The binder covered a mixed surface on a bacterial DUF669 domain-containing protein, made up of a short helical stretch, several strands bearing charged side chains, and the adjoining loops. All structures and binding outcomes described here came from computation, and none from experiment.

Target sequence: MPKLDFSHIDDVQDFSPLPDGKYLCRVAEVEETRTHNDDEMWKLRFQVAEGPYLGRYIFDNMVFSDAAVKRVKLICSRLGLDVTGELDLLPQMLKNRVTRLTVETEEYEDDEGRSKRRNVVPYAGYENAGKAEKAPENLKEPSAF

Starting minibinder, 75 residues: GEEVVVDDGRADVVIVRVTSPAFEAEVLIELTPDRPRVYPMEPVPGITLRRVSRNTFVFKDENGKVIYRLRIRRR

Backbone model:
Amino acid sequence: MPKLDFSHIDDVQDFSPLPDGKYLCRVAEVEETRTHNDDEMWKLRFQVAEGPYLGRYIFDNMVFSDAAVKRVKLICSRLGLDVTGELDLLPQMLKNRVTRLTVETEEYEDDEGRSKRRNVVPYAGYENAGKAEKAPENLKEPSAF
Amino acid sequence: GEEVVVDDGRADVVIVRVTSPAFEAEVLIELTPDRPRVYPMEPVPGITLRRVSRNTFVFKDENGKVIYRLRIRRR
């Protein structure tokens, strides 16, 4: 019979969508990639920084195209960057910045008739956290991504 | 409803103006690999935008009635 010690084994995470609402979040990861037509795109992984959903992930994108650059400016500003002039933006400049995200849920049927439910961040769903430098108590990044 | 044809050889992100007797809106469309994302660029009073399939969205009035259908097709 195996002897088991669960004290260092994390619980299985529930990946159901977050309830609609606003969440204080930290940028946990920025992944640089490209769109199909070779525009630069950054995939942002946010982590909920307080409350009962501490550590849950929320995802959004920034696309560096003419059509999307207004949203890039909005996101950068709401993450506390100075957007009043030129900015040589690097992914590490976003990491660990905090914002209050508005989170909504979309639900639709895929091509196979299965119900899909996912969280989305609305176009202007970012709010400055102010000087919210207080780290959430006991926040640790999940070991699973 | 309308079908928006996006030429994927030209851009992955476009702004489309939706015009109908009931409302006007500009929507940002992002053609990411997993699914198109569509955002109204400003709130439209009394109107909600909802995805109904991978490539189809509806605008609903405050009673939940579909008043416009937006389908995204890549060329």

Each step mutated the binder and was compared with the parent sequence, the best design up to that point.

## Step 1

Alanine was put in place of Tyr39 and threonine in place of Met41. The tyrosine had packed against target Arg71, Pro122 and Tyr123, while the methionine only grazed Tyr123. With these mutations, predicted affinity fell sharply. No reliable complex emerged. Loss of the aromatic ring was a plausible cause, although the two changes were not separated.

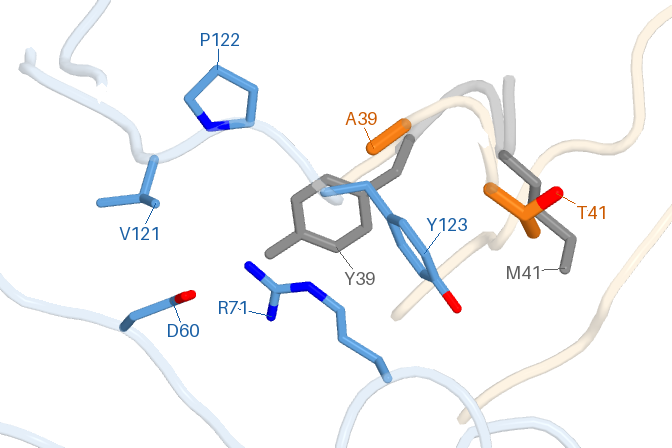
Alanine in place of Tyr39 and threonine in place of Met41 near target Arg71, Pro122 and Tyr123, with old side chains gray, new ones orange and target residues blue. Here and below, any dashes link polar atoms that lie close in one sampled model; the text goes by what most predictions agree on, which may be fewer bonds.

## Step 2

Phenylalanine was put in place of Tyr39, the strand residue resting on target Arg71, Pro122 and Tyr123. The result was predicted to bind better and became the parent sequence. The ring kept all three partners, suggesting that this site favored aromatic packing and had no need of the hydroxyl.

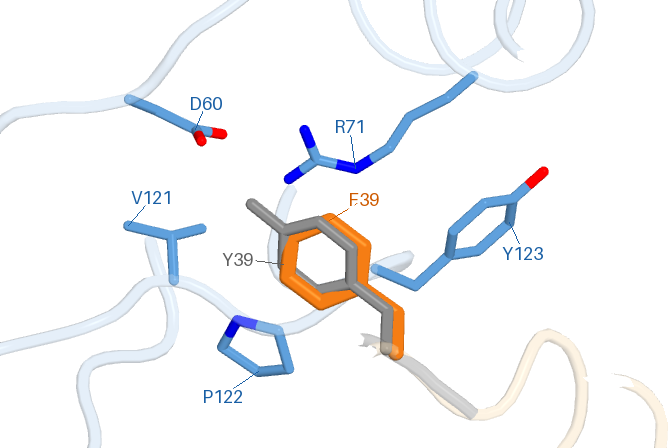
Phenylalanine in place of Tyr39, near target Arg71, Pro122 and Tyr123.

## Step 3

Glutamate was put in place of Asp12 and lysine in place of Ile15. The loop aspartate had hydrogen-bonded to target Thr35 and Asn37, and the isoleucine had packed on Ala67. Against the target, the pair made for a much worse predicted binder, with no dependable pose. The longer acid may have misaligned the hydrogen bonds, or lysine may have suited the nonpolar contact poorly.

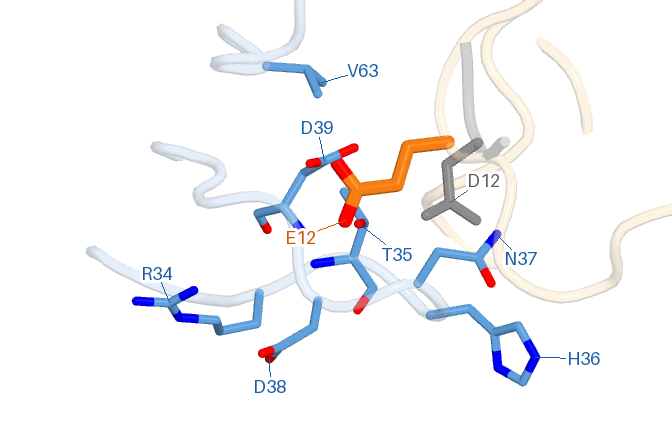
Glutamate in place of Asp12, overlaid on the earlier pose near target Thr35, His36 and Asn37.

## Step 4

Leucine was put in place of Val13 and methionine in place of Arg51, both on strands. The valine had sat against target Val63, Ala67 and Ala68; the arginine had packed on Tyr108 and formed a salt bridge with Glu106. Affinity was expected to drop steeply, and the binder could not be placed with confidence. Crowding by leucine or the loss of charge could each have been responsible.

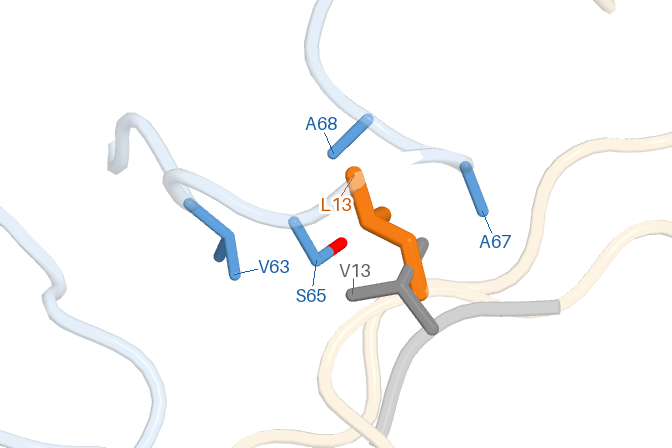
Leucine in place of Val13, overlaid on the earlier pose near target Val63, Ala67 and Ala68.

## Step 5

Lysine was put in place of Arg35 and tyrosine in place of Ser53. The loop arginine had paired with target Glu106 and lain against Tyr108 and Arg118, whereas the serine only brushed Tyr108 and Glu109. The variant was modelled as a far poorer binder than the parent sequence and had no convincing pose. Lysine lacks arginine's flat, stackable end group, but the added bulk of tyrosine was an equally possible cause.

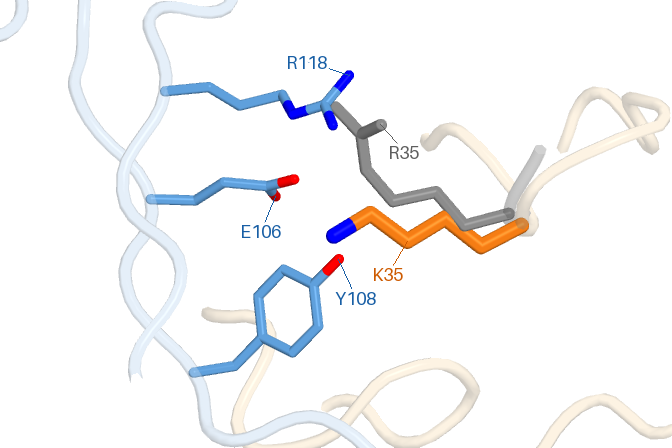
Lysine in place of Arg35, overlaid on the earlier pose near target Glu106, Tyr108 and Arg118.

## Step 6

Valine was put in place of Ala25, a strand residue with no steady target contact. This made for a better predicted binder and was carried forward. Valine also stayed clear of the target, although binder Leu28 regained a contact with target Ala67. The contacts did not readily explain the gain; valine's preference for strands may have steadied the fold.

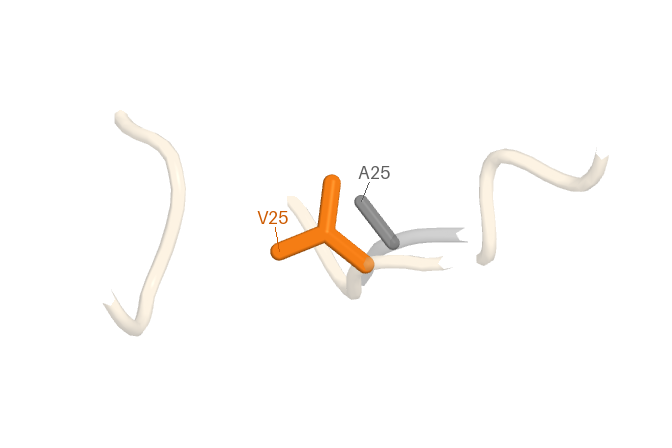
Valine in place of Ala25, with no target residue close enough to draw.

## Step 7

Valine was put in place of Thr32 and glycine in place of Pro33, loop neighbors without lasting target contacts. Predicted affinity increased, and both mutations entered the parent sequence. Val32 now packed on target Thr35 and Met41, while Gly33 made no steady contact. The new nonpolar packing may have helped, as may a more flexible loop.

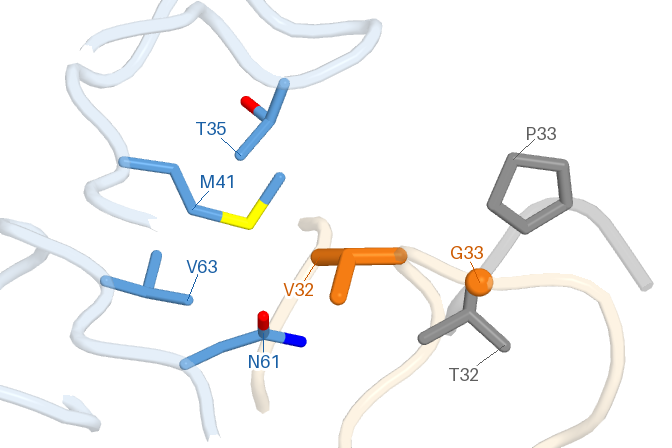
Valine in place of Thr32 and glycine in place of Pro33, near target Thr35, Met41 and Val63.

## Step 8

Glutamate was put in place of Asp8 and lysine in place of Arg51. The loop aspartate had made a backbone hydrogen bond to target Asn37, and the arginine had engaged Glu106 and Tyr108. The variant was predicted to bind far more weakly than the parent sequence. Glu8 lost the Asn37 bond, while Lys51 kept both the salt bridge and the packing, so the contacts gave little account of so large a decline.

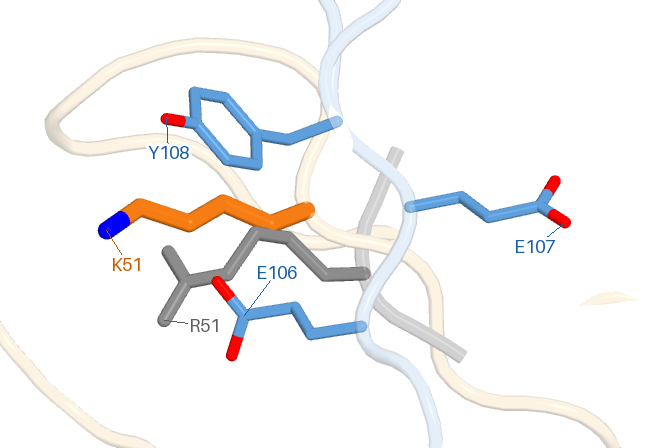
Lysine in place of Arg51, near target Glu106 and Tyr108.

## Step 9

Lysine alone was put in place of Arg51, the partner of target Glu106 and Tyr108. This made for a much worse predicted binder. Lys51 still packed on Tyr108, but here lost the salt bridge and lay near the like-charged target Arg118. Since the bridge had survived in step 8, positive charge alone seemed insufficient. Arginine's reach and broad guanidinium group probably fitted the site better.

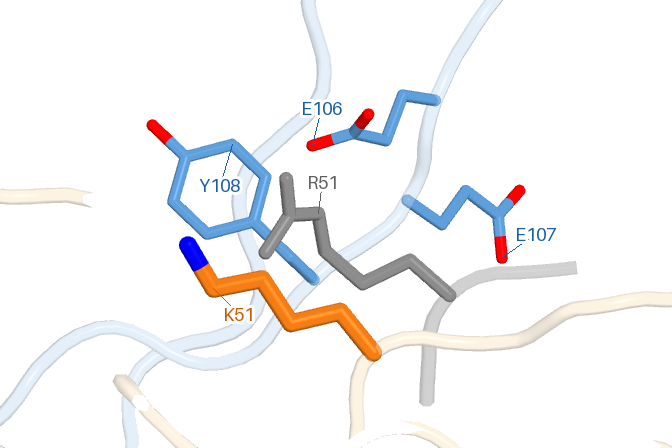
Lysine in place of Arg51 as a single mutation, near target Glu106 and Tyr108.

## Step 10

Tyrosine was put in place of Arg10, a loop residue in marginal contact with target Asn37. Predicted affinity stayed about level, and the parent sequence was retained. Tyr10 made a backbone hydrogen bond to Asn37 as binder Asp8 lost its own, and binder Glu30 gained a bond to target Asn61. The side chain at position 10 appeared to matter little.

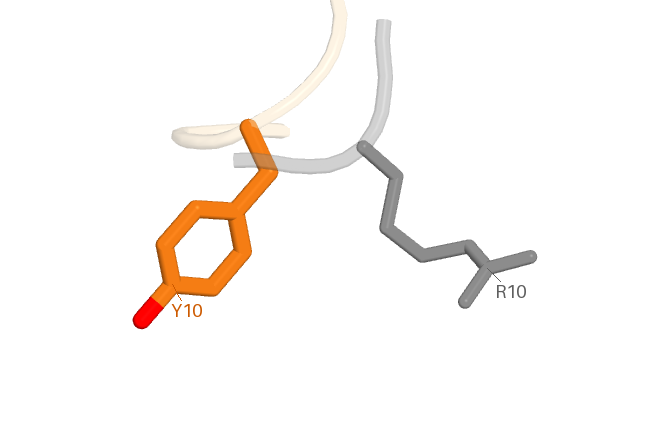
Tyrosine in place of Arg10, with the old binder overlaid on the new pose and no target residue close enough to draw.

## Step 11

Isoleucine was put in place of Leu28 and alanine in place of Phe39. Both strand residues had packed on target Tyr123, and the phenylalanine also on Arg71. The variant was computed to be a far poorer binder, with no trustworthy pose. As in step 1, removal of the ring was a likely contributor, but it was again not isolated.

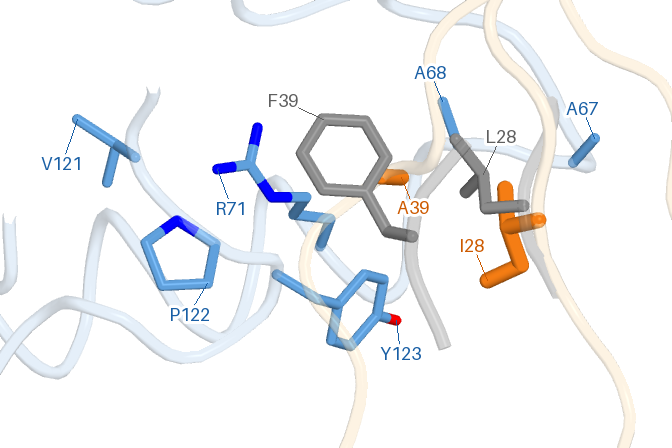
Isoleucine in place of Leu28 and alanine in place of Phe39, overlaid on the earlier pose near target Arg71 and Tyr123.

## Step 12

Tryptophan was put in place of Phe39 and glycine in place of Met41. Both had rested on target Tyr123, with the phenylalanine also reaching Arg71. The pair made for a much worse predicted binder. Trp39 packed on Arg71, Pro122 and Tyr123, but Gly41 no longer reached the target. The larger ring may have fitted awkwardly, or the methionine's packing may have been missed.

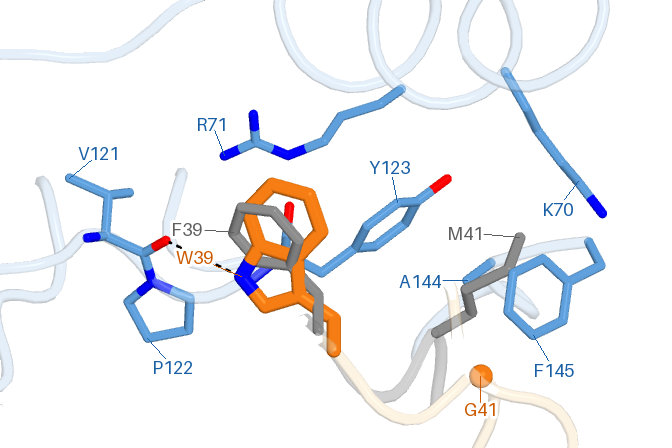
Tryptophan in place of Phe39 and glycine in place of Met41, near target Arg71, Pro122 and Tyr123.

## Step 13

Tyrosine was put in place of Arg37, a strand residue that formed a salt bridge with target Asp60 while lying close to Arg71. Predicted affinity decreased greatly, and no reliable complex was obtained. The salt bridge was necessarily lost, but a rigid, bulky ring may also have been hard to accommodate among these charged residues.

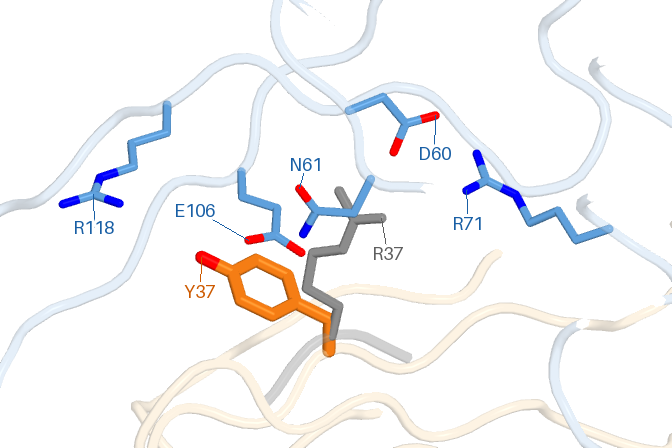
Tyrosine in place of Arg37, overlaid on the earlier pose near target Asp60, Arg71 and Arg118.

## Step 14

Leucine was put in place of Val13 and alanine in place of Val32. The first valine had packed on target Val63, Ala67 and Ala68, and the second on Thr35 and Met41. The variant was expected to bind far less well than the parent sequence, and its pose was uncertain. Leucine's recurrence from step 4 suggested a tight space at position 13, although alanine also removed nonpolar bulk at 32.

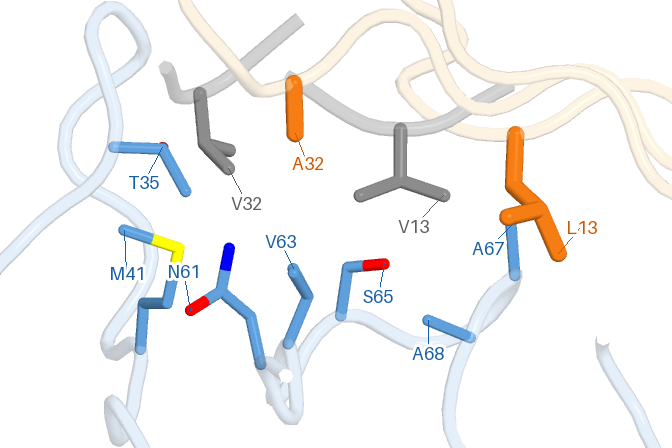
Leucine in place of Val13 and alanine in place of Val32, near target Thr35, Met41, Val63 and Ala67.

## Step 15

Alanine was put in place of Ile15, which had packed from its strand onto target Ala67. Predicted binding was essentially unchanged, and the mutation was not kept. Ala15 scarcely reached Ala67, but binder Leu28 took up that contact, possibly compensating for the smaller side chain.

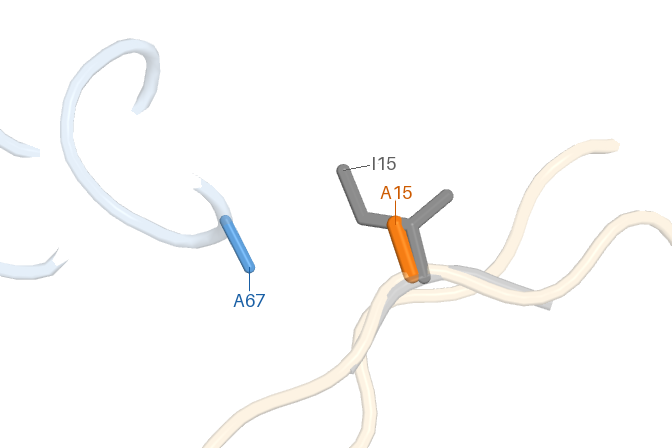
Alanine in place of Ile15, near target Ala67.

## Step 16

Leucine was put in place of Val4 and tyrosine in place of Leu28. The valine had made no steady target contact, and Leu28 had packed on target Tyr123. Predicted affinity rose, and the variant became the parent sequence. Tyr28 spanned target Ala68, Arg71 and Tyr123, while binder Phe39 gave up Arg71 and binder Glu30 hydrogen-bonded to target Asn61. The ring's wider coverage was the likelier explanation, although Leu4, still away from the target, could have acted through the fold.

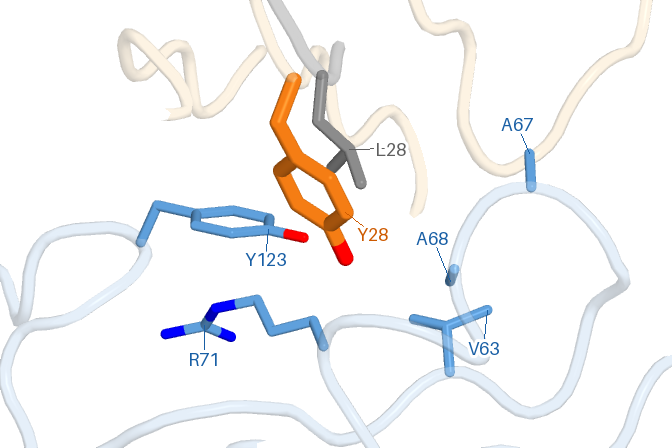
Tyrosine in place of Leu28, near target Ala68, Arg71 and Tyr123.

## Step 17

Threonine was put in place of Arg37, which paired with target Asp60 and sat near Arg71. The variant was modelled as on par with the parent sequence, which stayed unchanged. Thr37 hydrogen-bonded to target Arg118. That bond and relief of the repulsion with Arg71 may have offset the lost salt bridge, suggesting that bulk, more than loss of charge, had been the difficulty in step 13.

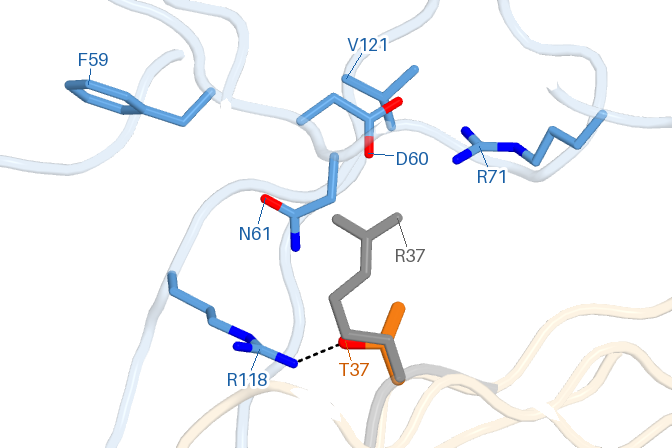
Threonine in place of Arg37, near target Asp60, Arg71 and Arg118.

## Step 18

Serine was put in place of Arg10 and leucine in place of Glu30. The arginine had made a backbone hydrogen bond to target Asn37; the strand glutamate had hydrogen-bonded to Asn61 and packed on it and Val63. The pair made for a much worse predicted binder. Ser10 kept the backbone bond, but Leu30 only skimmed Asn61 and Val63, and binder Arg37 lost its salt bridge to target Asp60. This pointed to the glutamate, without isolating it.

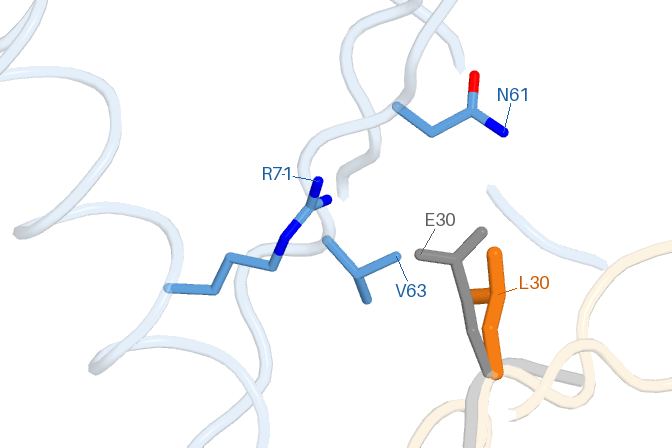
Leucine in place of Glu30, near target Asn61, Val63 and Arg71.

## What the predictions favored

The best design came from step 16 and carried Leu4, Val25, Tyr28, Val32, Gly33 and Phe39. It had a confidently modelled interface and was predicted to bind far better than the starting design.

Final sequence: GEELVVDDGRADVVIVRVTSPAFEVEVYIELVGDRPRVFPMEPVPGITLRRVSRNTFVFKDENGKVIYRLRIRRR

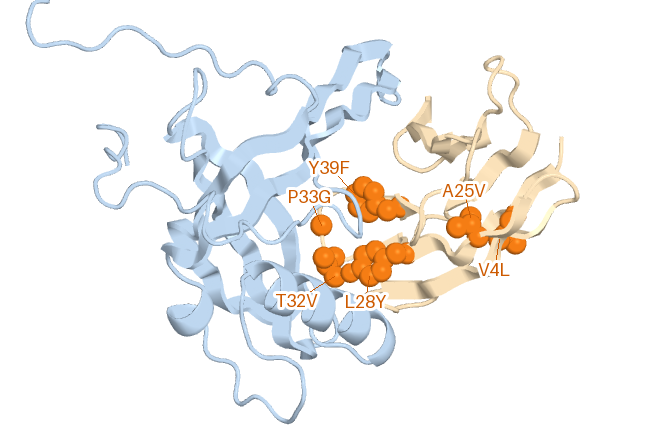
The final complex, with the target pale blue, the binder pale orange and side chains that differ from the start shown as orange spheres.

The predictions favored two aromatic binder residues around target Tyr123: Tyr28, extending to Ala68 and Arg71, and Phe39, covering Val120 through Tyr123. Binder Met41 added packing on Tyr123. Compact valines at binder positions 13 and 32 suited the patch formed by target Thr35, Met41, Val63, Ala67 and Ala68.

Among polar contacts, the clearest preference was for binder Arg51 against target Glu106 and Tyr108, where even lysine was strongly disfavored. The best design also kept Asp12 bonded to target Thr35 and Asn37, Glu30 bonded to target Asn61, and Arg35 against target Tyr108, although these were only mutated in pairs. Binder position 37 accepted arginine or a small polar threonine, while position 10 tolerated tyrosine and position 15 alanine.

The predictions argued most directly against lysine at binder position 51 and tyrosine at 37. Paired mutations also counseled against alanine or tryptophan at 39, leucine at 13 or 30, and a shortened side chain at 32 or 41.